# Mutating a minibinder against Peptidase M15A

The target is bacterial Peptidase M15A, possibly a single domain of it.

Target sequence: MNRIKISLNFYLNEFECPCCQRVKIDEILLWKLEALRIIWGMPLRVTSGYRCEKHNKEVGGAENSLHLRGRAVDIAVKEEDQGKFLTLAKLVGFKVIPYPKRNFVHLDVGGEGLGRISGDIESRVSNSPELLPFNPS

Starting minibinder: DEEKLFKKVLKELEKKAEEFFKKEVKKFLKKNEEGAILALFLKFRGFLRVSIGSIAKKYGLKISDKQKDYILKKLYKIFRDEVIDPVYKKYLQ

Folding the sequences together gives this model.
């Protein structure tokens, strides 16, 4: 299996759809996730990233799920840690949906909802092509 | 030798990172908005890119990918250490 490092702490295959191994990941989501990973101080386990339409339907996802666009990620977080995790996730700019009894948190960057972020900041990250290769083979 | 030079480069980068946070933590704490940590992270990331390039050029040092990863992990630990205490005091009571 080829693992492609797309940032300091993440590999592309962590975000692939388990059904078809295709992957999409929004660049701003990846930046926020890196910032969150760093301040959290422990590895983040991605339990769901990109979902193709077939897989999204199979798991009961909404028809307009942001997972279909690589703009959402589910992270395994034990119920007792979710209060702290949610606070940090919001401070890096994620929209959050907690599932305490199921030990995960949904994180997303909205449809367009990045708020006001400097274009220079976004431009700097988008000029790192190795961070976002979609590598069809 | 190259190992001593690399350690000198790393120490200089650590000092620059600490100076960066002396300037930036107060600005961060004054902001009471979502995304403040992302803004600080992205600003620090830009600072690191410039600083690593500048210092490597200063010493004529080629930095391998493994060395760059080591540097980044060390400097992002400083980022976490500078951010976590103010965040706990302000938001995590």
């Amino acid at each position: 299996m080829n693992r492609i490092k797309i940032s300091l702490n993440f590999y592309l295959n962590e975000f692939e759809c388990p059904c078809c191994q295709r992957v999409k990941i929004d660049e701003i989501l990846l930046w926020k996730l890196e910032a969150l990973r760093i301040i959290w101080g422990m590895p983040l386990r991605v339990t769901s990233g990109y979902r193709c339409e077939k897989h999204n339907k199979e798991v009961g996802g909404a028809e307009n799920s942001l997972h279909l666009r690589g703009r959402a990620v589910d992270i395994a977080v034990k119920e007792e840690d979710q209060g702290k995790f949610l606070t940090l996730a919001k401070l890096v700019g994620f929209k959050v949906i907690p599932y305490p009894k199921r030990n995960f948190v949904h994180l997303d960057v909205g449809g367009e909802g990045l708020g006001r972020i400097s274009g220079d900041i976004e431009s700097r990250v988008s000029n790192s092509p190795e961070l976002l290769p979609f590598n069809p083979s | 030798d190259e190992e001593k030079l690399f350690k000198k480069v790393l120490k200089e980068l650590e000092k620059k990172a600490e100076e960066f946070f002396k300037k930036e933590v107060k600005k961060f704490l004054k902001k009471n908005e979502e995304g403040a940590i992302l803004a600080l992270f992205l600003k620090f990331r830009g600072f690191l890119r410039v600083s690593i390039g500048s210092i490597a050029k200063k010493y004529g040092l080629k930095i391998s990918d493994k060395q760059k990863d080591y540097i980044l992990k060390k400097l992002y630990k400083i980022f976490r250490d500078e951010v976590i205490d103010p965040v706990y005091k302000k938001y995590l009571q």

All structures here are computed, so read every effect on binding as a prediction, not a measurement.

## Design 1: Glu34Tyr and Leu72Met

Each design is built on the template, the best binder so far, which at first is the starting sequence. Binder Glu34, in a loop, grazes the target's Lys90 and Leu91, while binder Leu72, in helix 3, rests against the target's Leu8.

Changing them to tyrosine and methionine hurts predicted binding. Met72 still meets Leu8, but Tyr34 finds no lasting partner. Losing an acid near a lysine could matter, as could the greater flexibility of methionine, and the two effects cannot be separated here. The template stays.

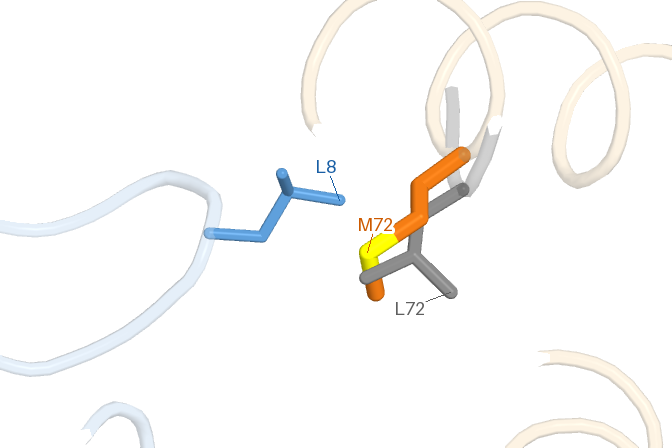
Leu72Met beside target Leu8, with the old side chain gray, the new one orange and target residues blue, as in all the close-ups. The close-ups each come from a single predicted structure, whose polar contacts are dashed; some don't hold up in repeat predictions, and the text doesn't count them.

## Design 2: Tyr76Lys

Binder Tyr76, in helix 3, lays its ring against the target's Leu8 and Ile38.

The model suggests that Tyr76Lys may render the binder much less potent than the template. The variant has no reliable placement on the target, so its contacts cannot be read. A broad ring probably covers these two hydrophobic residues in a way that a thin, charged chain cannot.

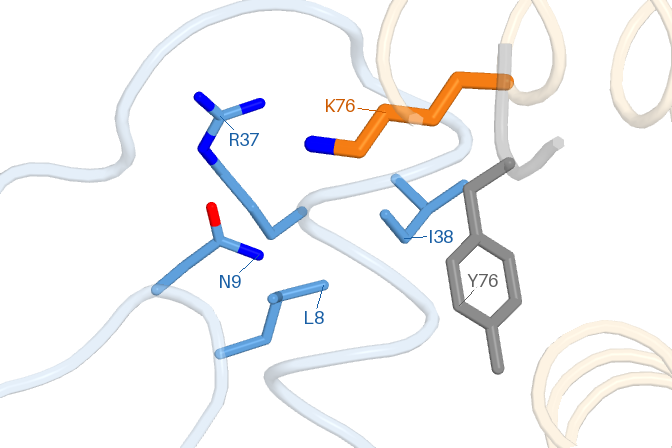
Tyr76Lys with target Leu8, Asn9, Arg37 and Ile38.

## Design 3: Lys73Thr and Tyr76Glu

Binder Lys73 and Tyr76 lie about a turn apart on helix 3. Both touch the target's Leu8, and the tyrosine also reaches Ile38.

Here's the deal with this variant: it is predicted to bind far worse, again without a dependable pose. Threonine may contribute by shortening position 73. Still, both charges have now fared badly at position 76, which suggests that losing the ring is the shared problem.

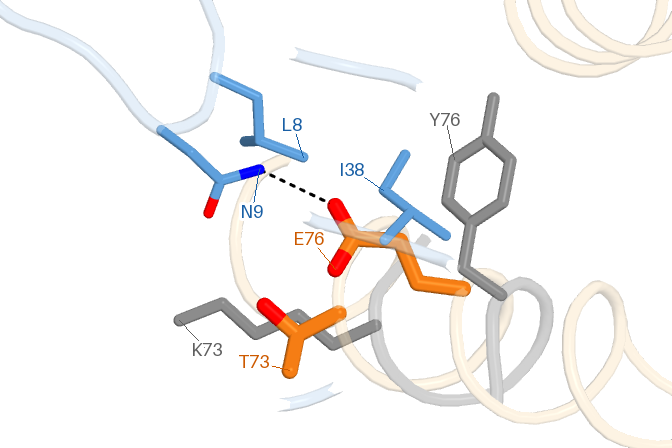
Lys73Thr and Tyr76Glu with target Leu8, Asn9 and Ile38.

## Design 4: Ile37Arg

Binder Ile37, early in helix 2, presses against the target's Leu91.

Per the model, binding after Ile37Arg drops steeply relative to the template, and the arrangement of the complex becomes uncertain. Arginine brings a long chain and a water-seeking charge to a hydrophobic contact, which is likely a poor exchange for compact isoleucine.

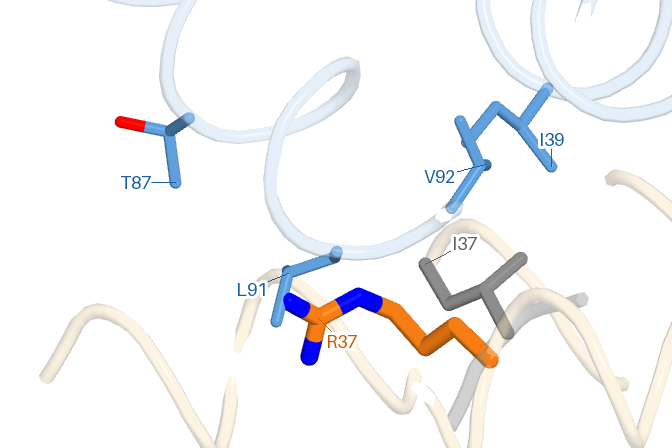
Ile37Arg, with the variant laid onto the template's pose, near target Ile39, Thr87, Leu91 and Val92.

## Design 5: Val87Ile

Binder Val87, in helix 3, makes no consistent contact with the target. The mutation lengthens it by one carbon.

Set against the template, the Val87Ile variant has superior predicted binding. Ile87 reaches the target's Leu88 and Leu91. The extra carbon apparently closes a gap to this hydrophobic surface while keeping the same branched, nonpolar character. This design becomes the template.

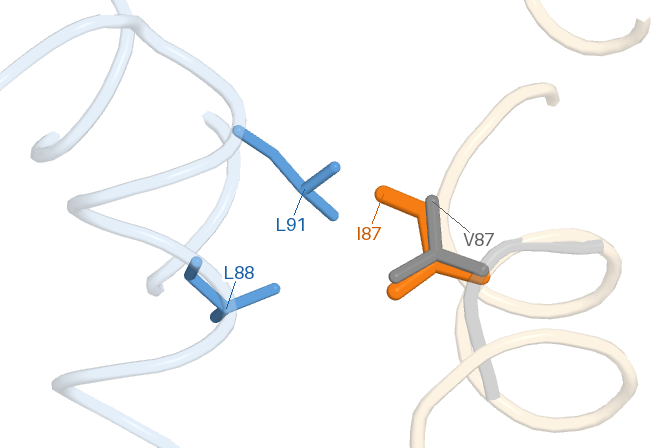
Val87Ile with target Leu88 and Leu91.

## Design 6: Ile37Val

In the new template, binder Ile37 nestles among the target's Ile39, Leu91 and Val92. Valine is one carbon shorter.

For Ile37Val, the predicted call is weaker binding. Val37 keeps only Leu91. Binder Ile84 picks up the target's Ile39, but the backbone hydrogen bond from binder Gly35 to target Leu91 disappears, as do the contacts of binder Arg80 with Ile38 and binder Ile87 with Leu88. Position 37 seems to need enough hydrophobic bulk to fill its space, so isoleucine stays.

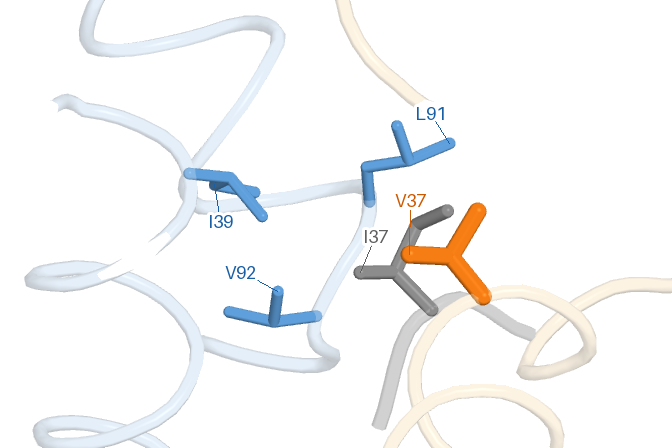
Ile37Val with target Ile39, Leu91 and Val92.

## Design 7: Arg45Val

Binder Arg45, in helix 2, hydrogen bonds to the backbone of the target's Pro129 and Glu130 and lies against Glu130 and Pro133.

The Arg45Val change severely hurts predicted binding and leaves no trustworthy pose. Valine is short and uncharged, so it probably can neither reach this target loop nor complement its acidic residue and backbone oxygens.

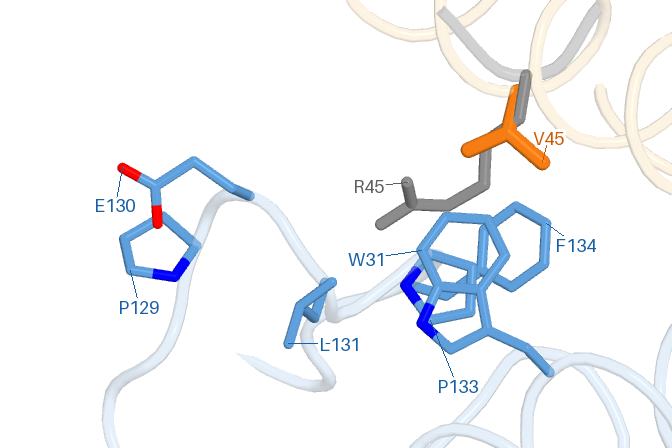
Arg45Val with target Trp31, Pro129, Glu130 and Pro133.

## Design 8: Glu34Ser

Binder Glu34, which only brushes the target's Lys90 and Leu91, is now mutated alone.

According to the model, Glu34Ser may make the binder less potent than the template. Ser34 has no steady partner, and the binder shifts on the target. Binder Ile84 gains the target's Ile39, but binder Gly35 loses its backbone bond to Leu91, and binder Ile37 loses Ile39 and Val92. Glutamate may help position the loop, perhaps through attraction to Lys90, which would also fit the tyrosine variant.

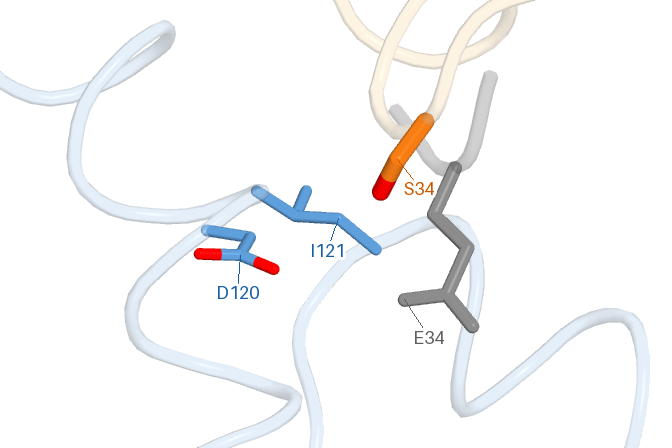
Glu34Ser, with the old binder laid onto the new pose, near target Asp120 and Ile121.

## Design 9: Lys68Arg

Binder Lys68, in helix 3, has no regular contact with the target. Arginine preserves its positive charge.

The upshot for Lys68Arg is that it is expected to bind about as well as the template. Arg68 also lacks a steady partner, which may explain the tolerance. Elsewhere, binder Arg80, Ile84 and Tyr88 gain contacts while binder Gly35 and Ile37 lose some, with no clear net effect. The mutation is not kept.

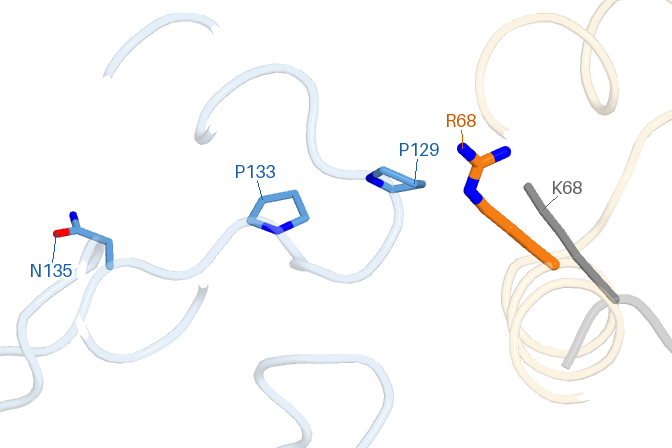
Lys68Arg with target Pro129, Pro133 and Asn135.

## Design 10: Tyr88Glu

Binder Tyr88, late in helix 3, both leans on and hydrogen bonds to the target's Lys84.

Modeled binding after Tyr88Glu falls far below the template's, and no convincing pose emerges. An acid opposite a lysine looks attractive on paper. However, an exposed charge pair competes with water, and glutamate probably cannot replace the reach and packing surface of the ring.

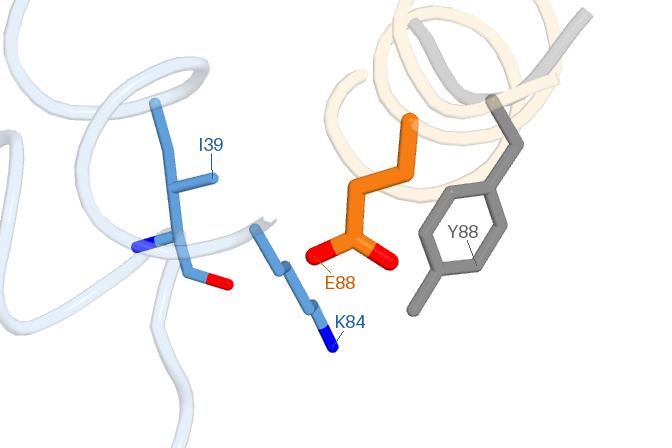
Tyr88Glu with target Ile39 and Lys84.

## Design 11: Leu38Gly and Lys73Arg

Binder Leu38, in helix 2, touches the target's Lys32 and Val92. Binder Lys73, in helix 3, touches its Leu8.

Compared with the template, this variant comes out ahead in predicted binding. Gly38 forms a backbone hydrogen bond with the target's Leu91, binder Gly35 adds one with Lys90, and binder Phe41 reaches Trp31. Arg73 keeps its packing on Leu8 and hydrogen bonds to that residue's backbone and to Asn9, although it sits near the like charge of target Lys5. Binder Arg80 and Tyr88 give up hydrogen bonds, and binder Ile87 leaves the target's Leu88.

Removing the leucine side chain may let the two backbones approach, while arginine offers more hydrogen bond donors than lysine. Neither mutation is tested alone, so neither can take the credit. Both enter the template.

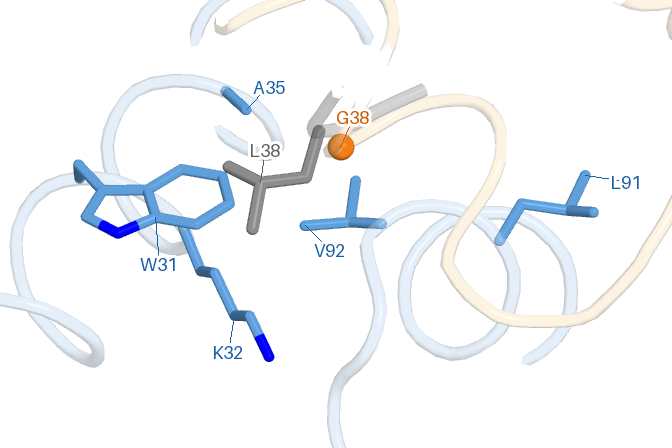
Leu38Gly with target Trp31, Lys32, Ala35, Leu91 and Val92.

## Design 12: Ala36Pro and Phe41Tyr

Both positions are in binder helix 2. Ala36 makes a backbone hydrogen bond with the target's Leu91, and Phe41 sits against its Trp31, Ala35 and Ile38.

The computed verdict on this pair is much weaker binding, with no settled pose. Proline lacks a backbone NH to donate, and tyrosine brings a hydroxyl into largely nonpolar surroundings. Either could be responsible.

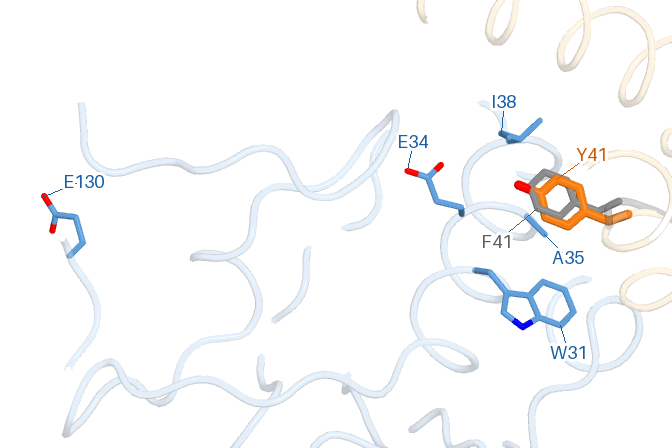
Phe41Tyr with target Trp31, Glu34, Ala35, Ile38 and Glu130.

## Design 13: Arg80Leu

Binder Arg80, in helix 3, stretches along the target's Ile39 and Gly41.

The Arg80Leu change greatly harms predicted binding, and the model cannot place the binder with confidence. Leucine might seem a natural partner for Ile39, but arginine likely offers both length and a polar tip able to meet exposed target backbone.

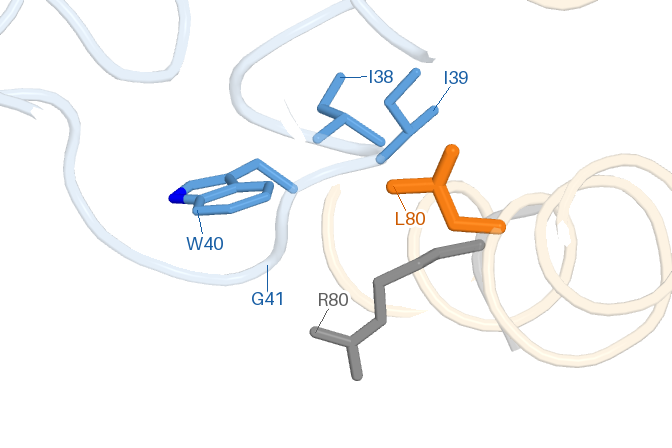
Arg80Leu, with the variant laid onto the template's pose, near target Ile38, Ile39, Trp40 and Gly41.

## Design 14: Ala36Leu and Arg80Val

In the template, binder Ala36 bonds through its backbone to the target's Leu91, and binder Arg80 contacts its Ile39 and Gly41.

By prediction, these mutations may leave the binder far less potent. Leu36 preserves the backbone bond, whereas Val80 only skims the target's Ile38. Binder Phe79 loses the target's Ile39, though binder Tyr88 gains Leu88. Given the previous design, losing arginine is the likelier cause, but a cost from Leu36 cannot be excluded.

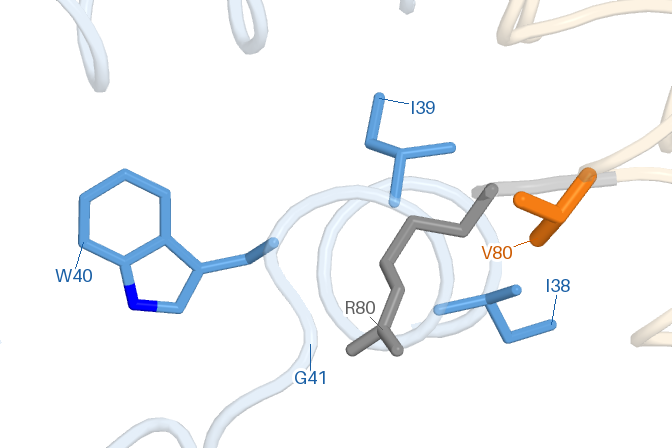
Arg80Val with target Ile38, Ile39, Trp40 and Gly41.

## Design 15: Glu34Tyr and Phe41Leu

Binder Glu34 lightly touches the target's Lys90 and Leu91, and binder Phe41 spans its Trp31, Ala35 and Ile38.

The story for this variant is much worse predicted binding. Leu41 retains only Ala35, Tyr34 grazes Leu91, and the pose moves. Binder Gly35 and Ala36 lose their backbone bonds to the target, with binder Leu92 gaining a contact on target Leu91. A smaller side chain at 41 and a disturbed loop at 34 may both contribute.

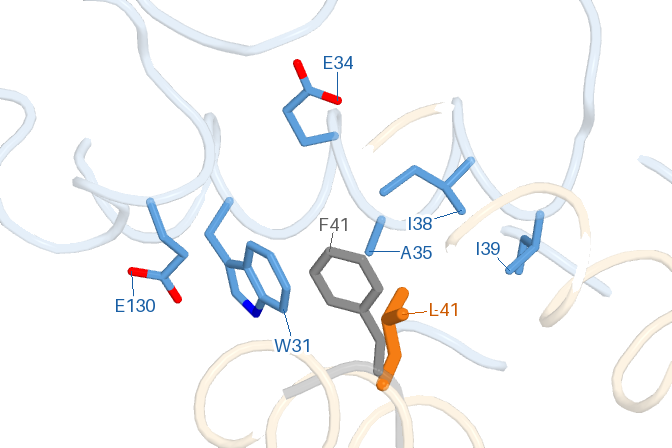
Phe41Leu with target Trp31, Glu34, Ala35, Ile38, Ile39 and Glu130.

## Design 16: Phe21Leu

Binder Phe21 lies in helix 1 and has no persistent contact with the target.

Per the model, binding after Phe21Leu rises above the template's. Leu21 does not touch the target either. Binder Ile87 gains the target's Ile39 as binder Phe79 loses it, and binder Tyr88 recovers its hydrogen bond to Lys84. The contacts do not directly explain the gain, although the binder's helices may settle differently. This design becomes the template.

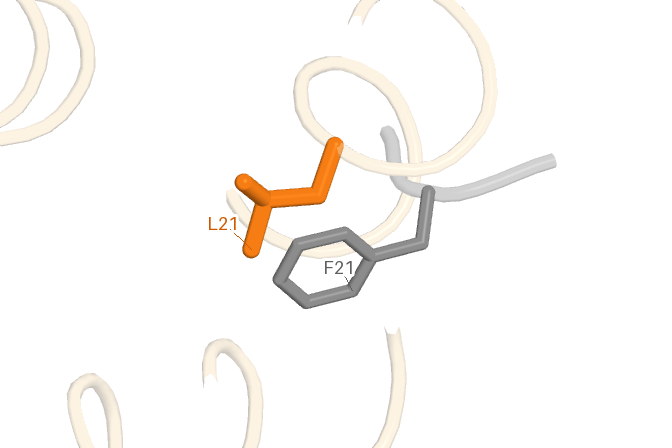
Phe21Leu, with no target residue close enough to draw.

## Design 17: Glu19Lys and Lys31Gly

Binder Glu19, in helix 1, and binder Lys31, in a loop, both lack stable target contacts.

Set beside the template, the variant is essentially indistinguishable in predicted binding. Neither new residue engages the target, which probably explains the tolerance. Binder Gly38 gains a backbone bond to the target's Val92, while binder Arg45 loses Glu130 and binder Ile87 loses Ile39. The template stays.

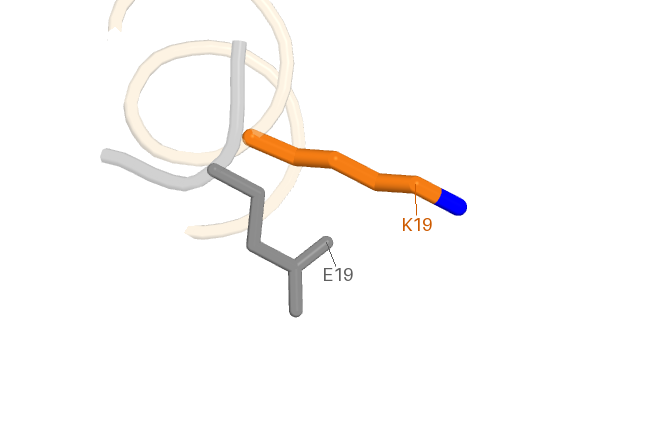
Glu19Lys, with no target residue within drawing range.

## Design 18: Arg45Lys

Binder Arg45 now lies against the target's Trp31 and Glu130 and forms a salt bridge with the latter.

For Arg45Lys, the predicted call is roughly unchanged binding. Lys45 only brushes the target's Trp31 and Pro133. Binder Glu34, Phe79 and Arg80 gain contacts, while binder Ile37, Phe41 and Ile87 lose some. Since lysine is tolerated and valine is not, length and positive charge may matter more than this particular salt bridge. Arginine stays.

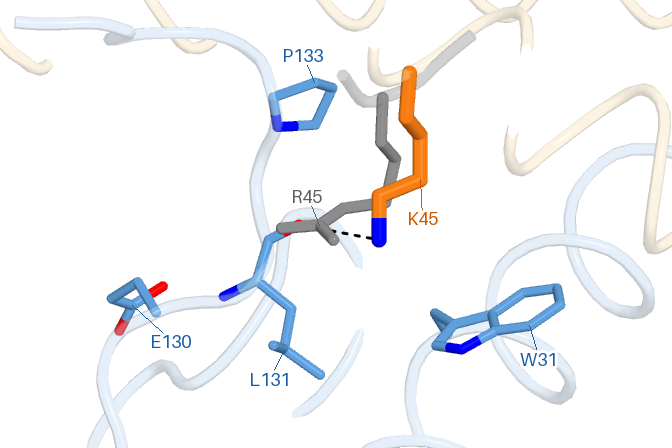
Arg45Lys with target Trp31, Glu130, Leu131 and Pro133.

## The resulting binder

Design 16 is the best overall, carrying Phe21Leu, Leu38Gly, Lys73Arg and Val87Ile. Its predicted binding is far better than that of the starting sequence, and its interface is modeled with confidence.

Final sequence: DEEKLFKKVLKELEKKAEEFLKKEVKKFLKKNEEGAIGALFLKFRGFLRVSIGSIAKKYGLKISDKQKDYILRKLYKIFRDEVIDPIYKKYLQ

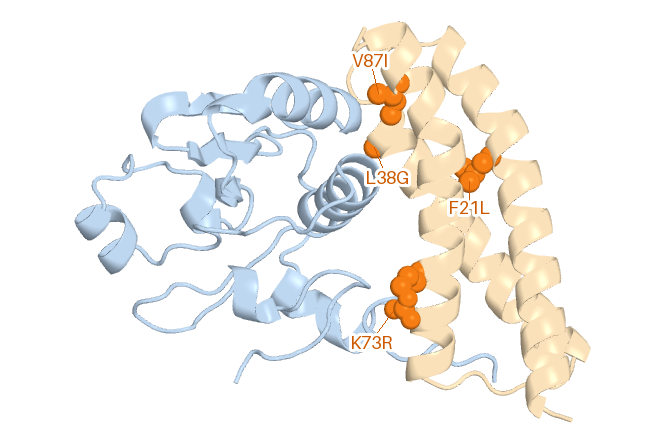
The whole final complex, with the target pale blue, the binder pale orange and the side chains that differ from the start as orange spheres.

## What this target wants from a binder

The predictions favor well-fitted hydrophobic side chains around the target's Ile39, Leu91 and Val92, with isoleucine at binder positions 37 and 87 preferred over valine. Next to these, binder Gly35, Ala36 and Ile37 hydrogen bond through their backbone to the target's Lys90 and Leu91 segment. Glu34 is worth keeping despite its light contact, and Gly38 is favored in combination with Arg73.

Aromatic rings appear to carry much of the remaining interface: binder Phe41 against the target's Trp31, Ala35 and Ile38, binder Tyr76 against Leu8 and Ile38, and binder Tyr88 at Lys84. The evidence for Phe41 comes only from paired mutations. Long, positive side chains suit binder position 45, near the target's Glu130, and position 80, along its Ile38 to Gly41 stretch. Binder Asp69 pairs with target Lys5 but is never varied, and Leu21 is favored for reasons that remain unclear.

The predictions argue against charged replacements at binder positions 37, 76 and 88, against shorter nonpolar ones at 45 and 80, and against mutations that disturb the backbone pairing near the target's Leu91.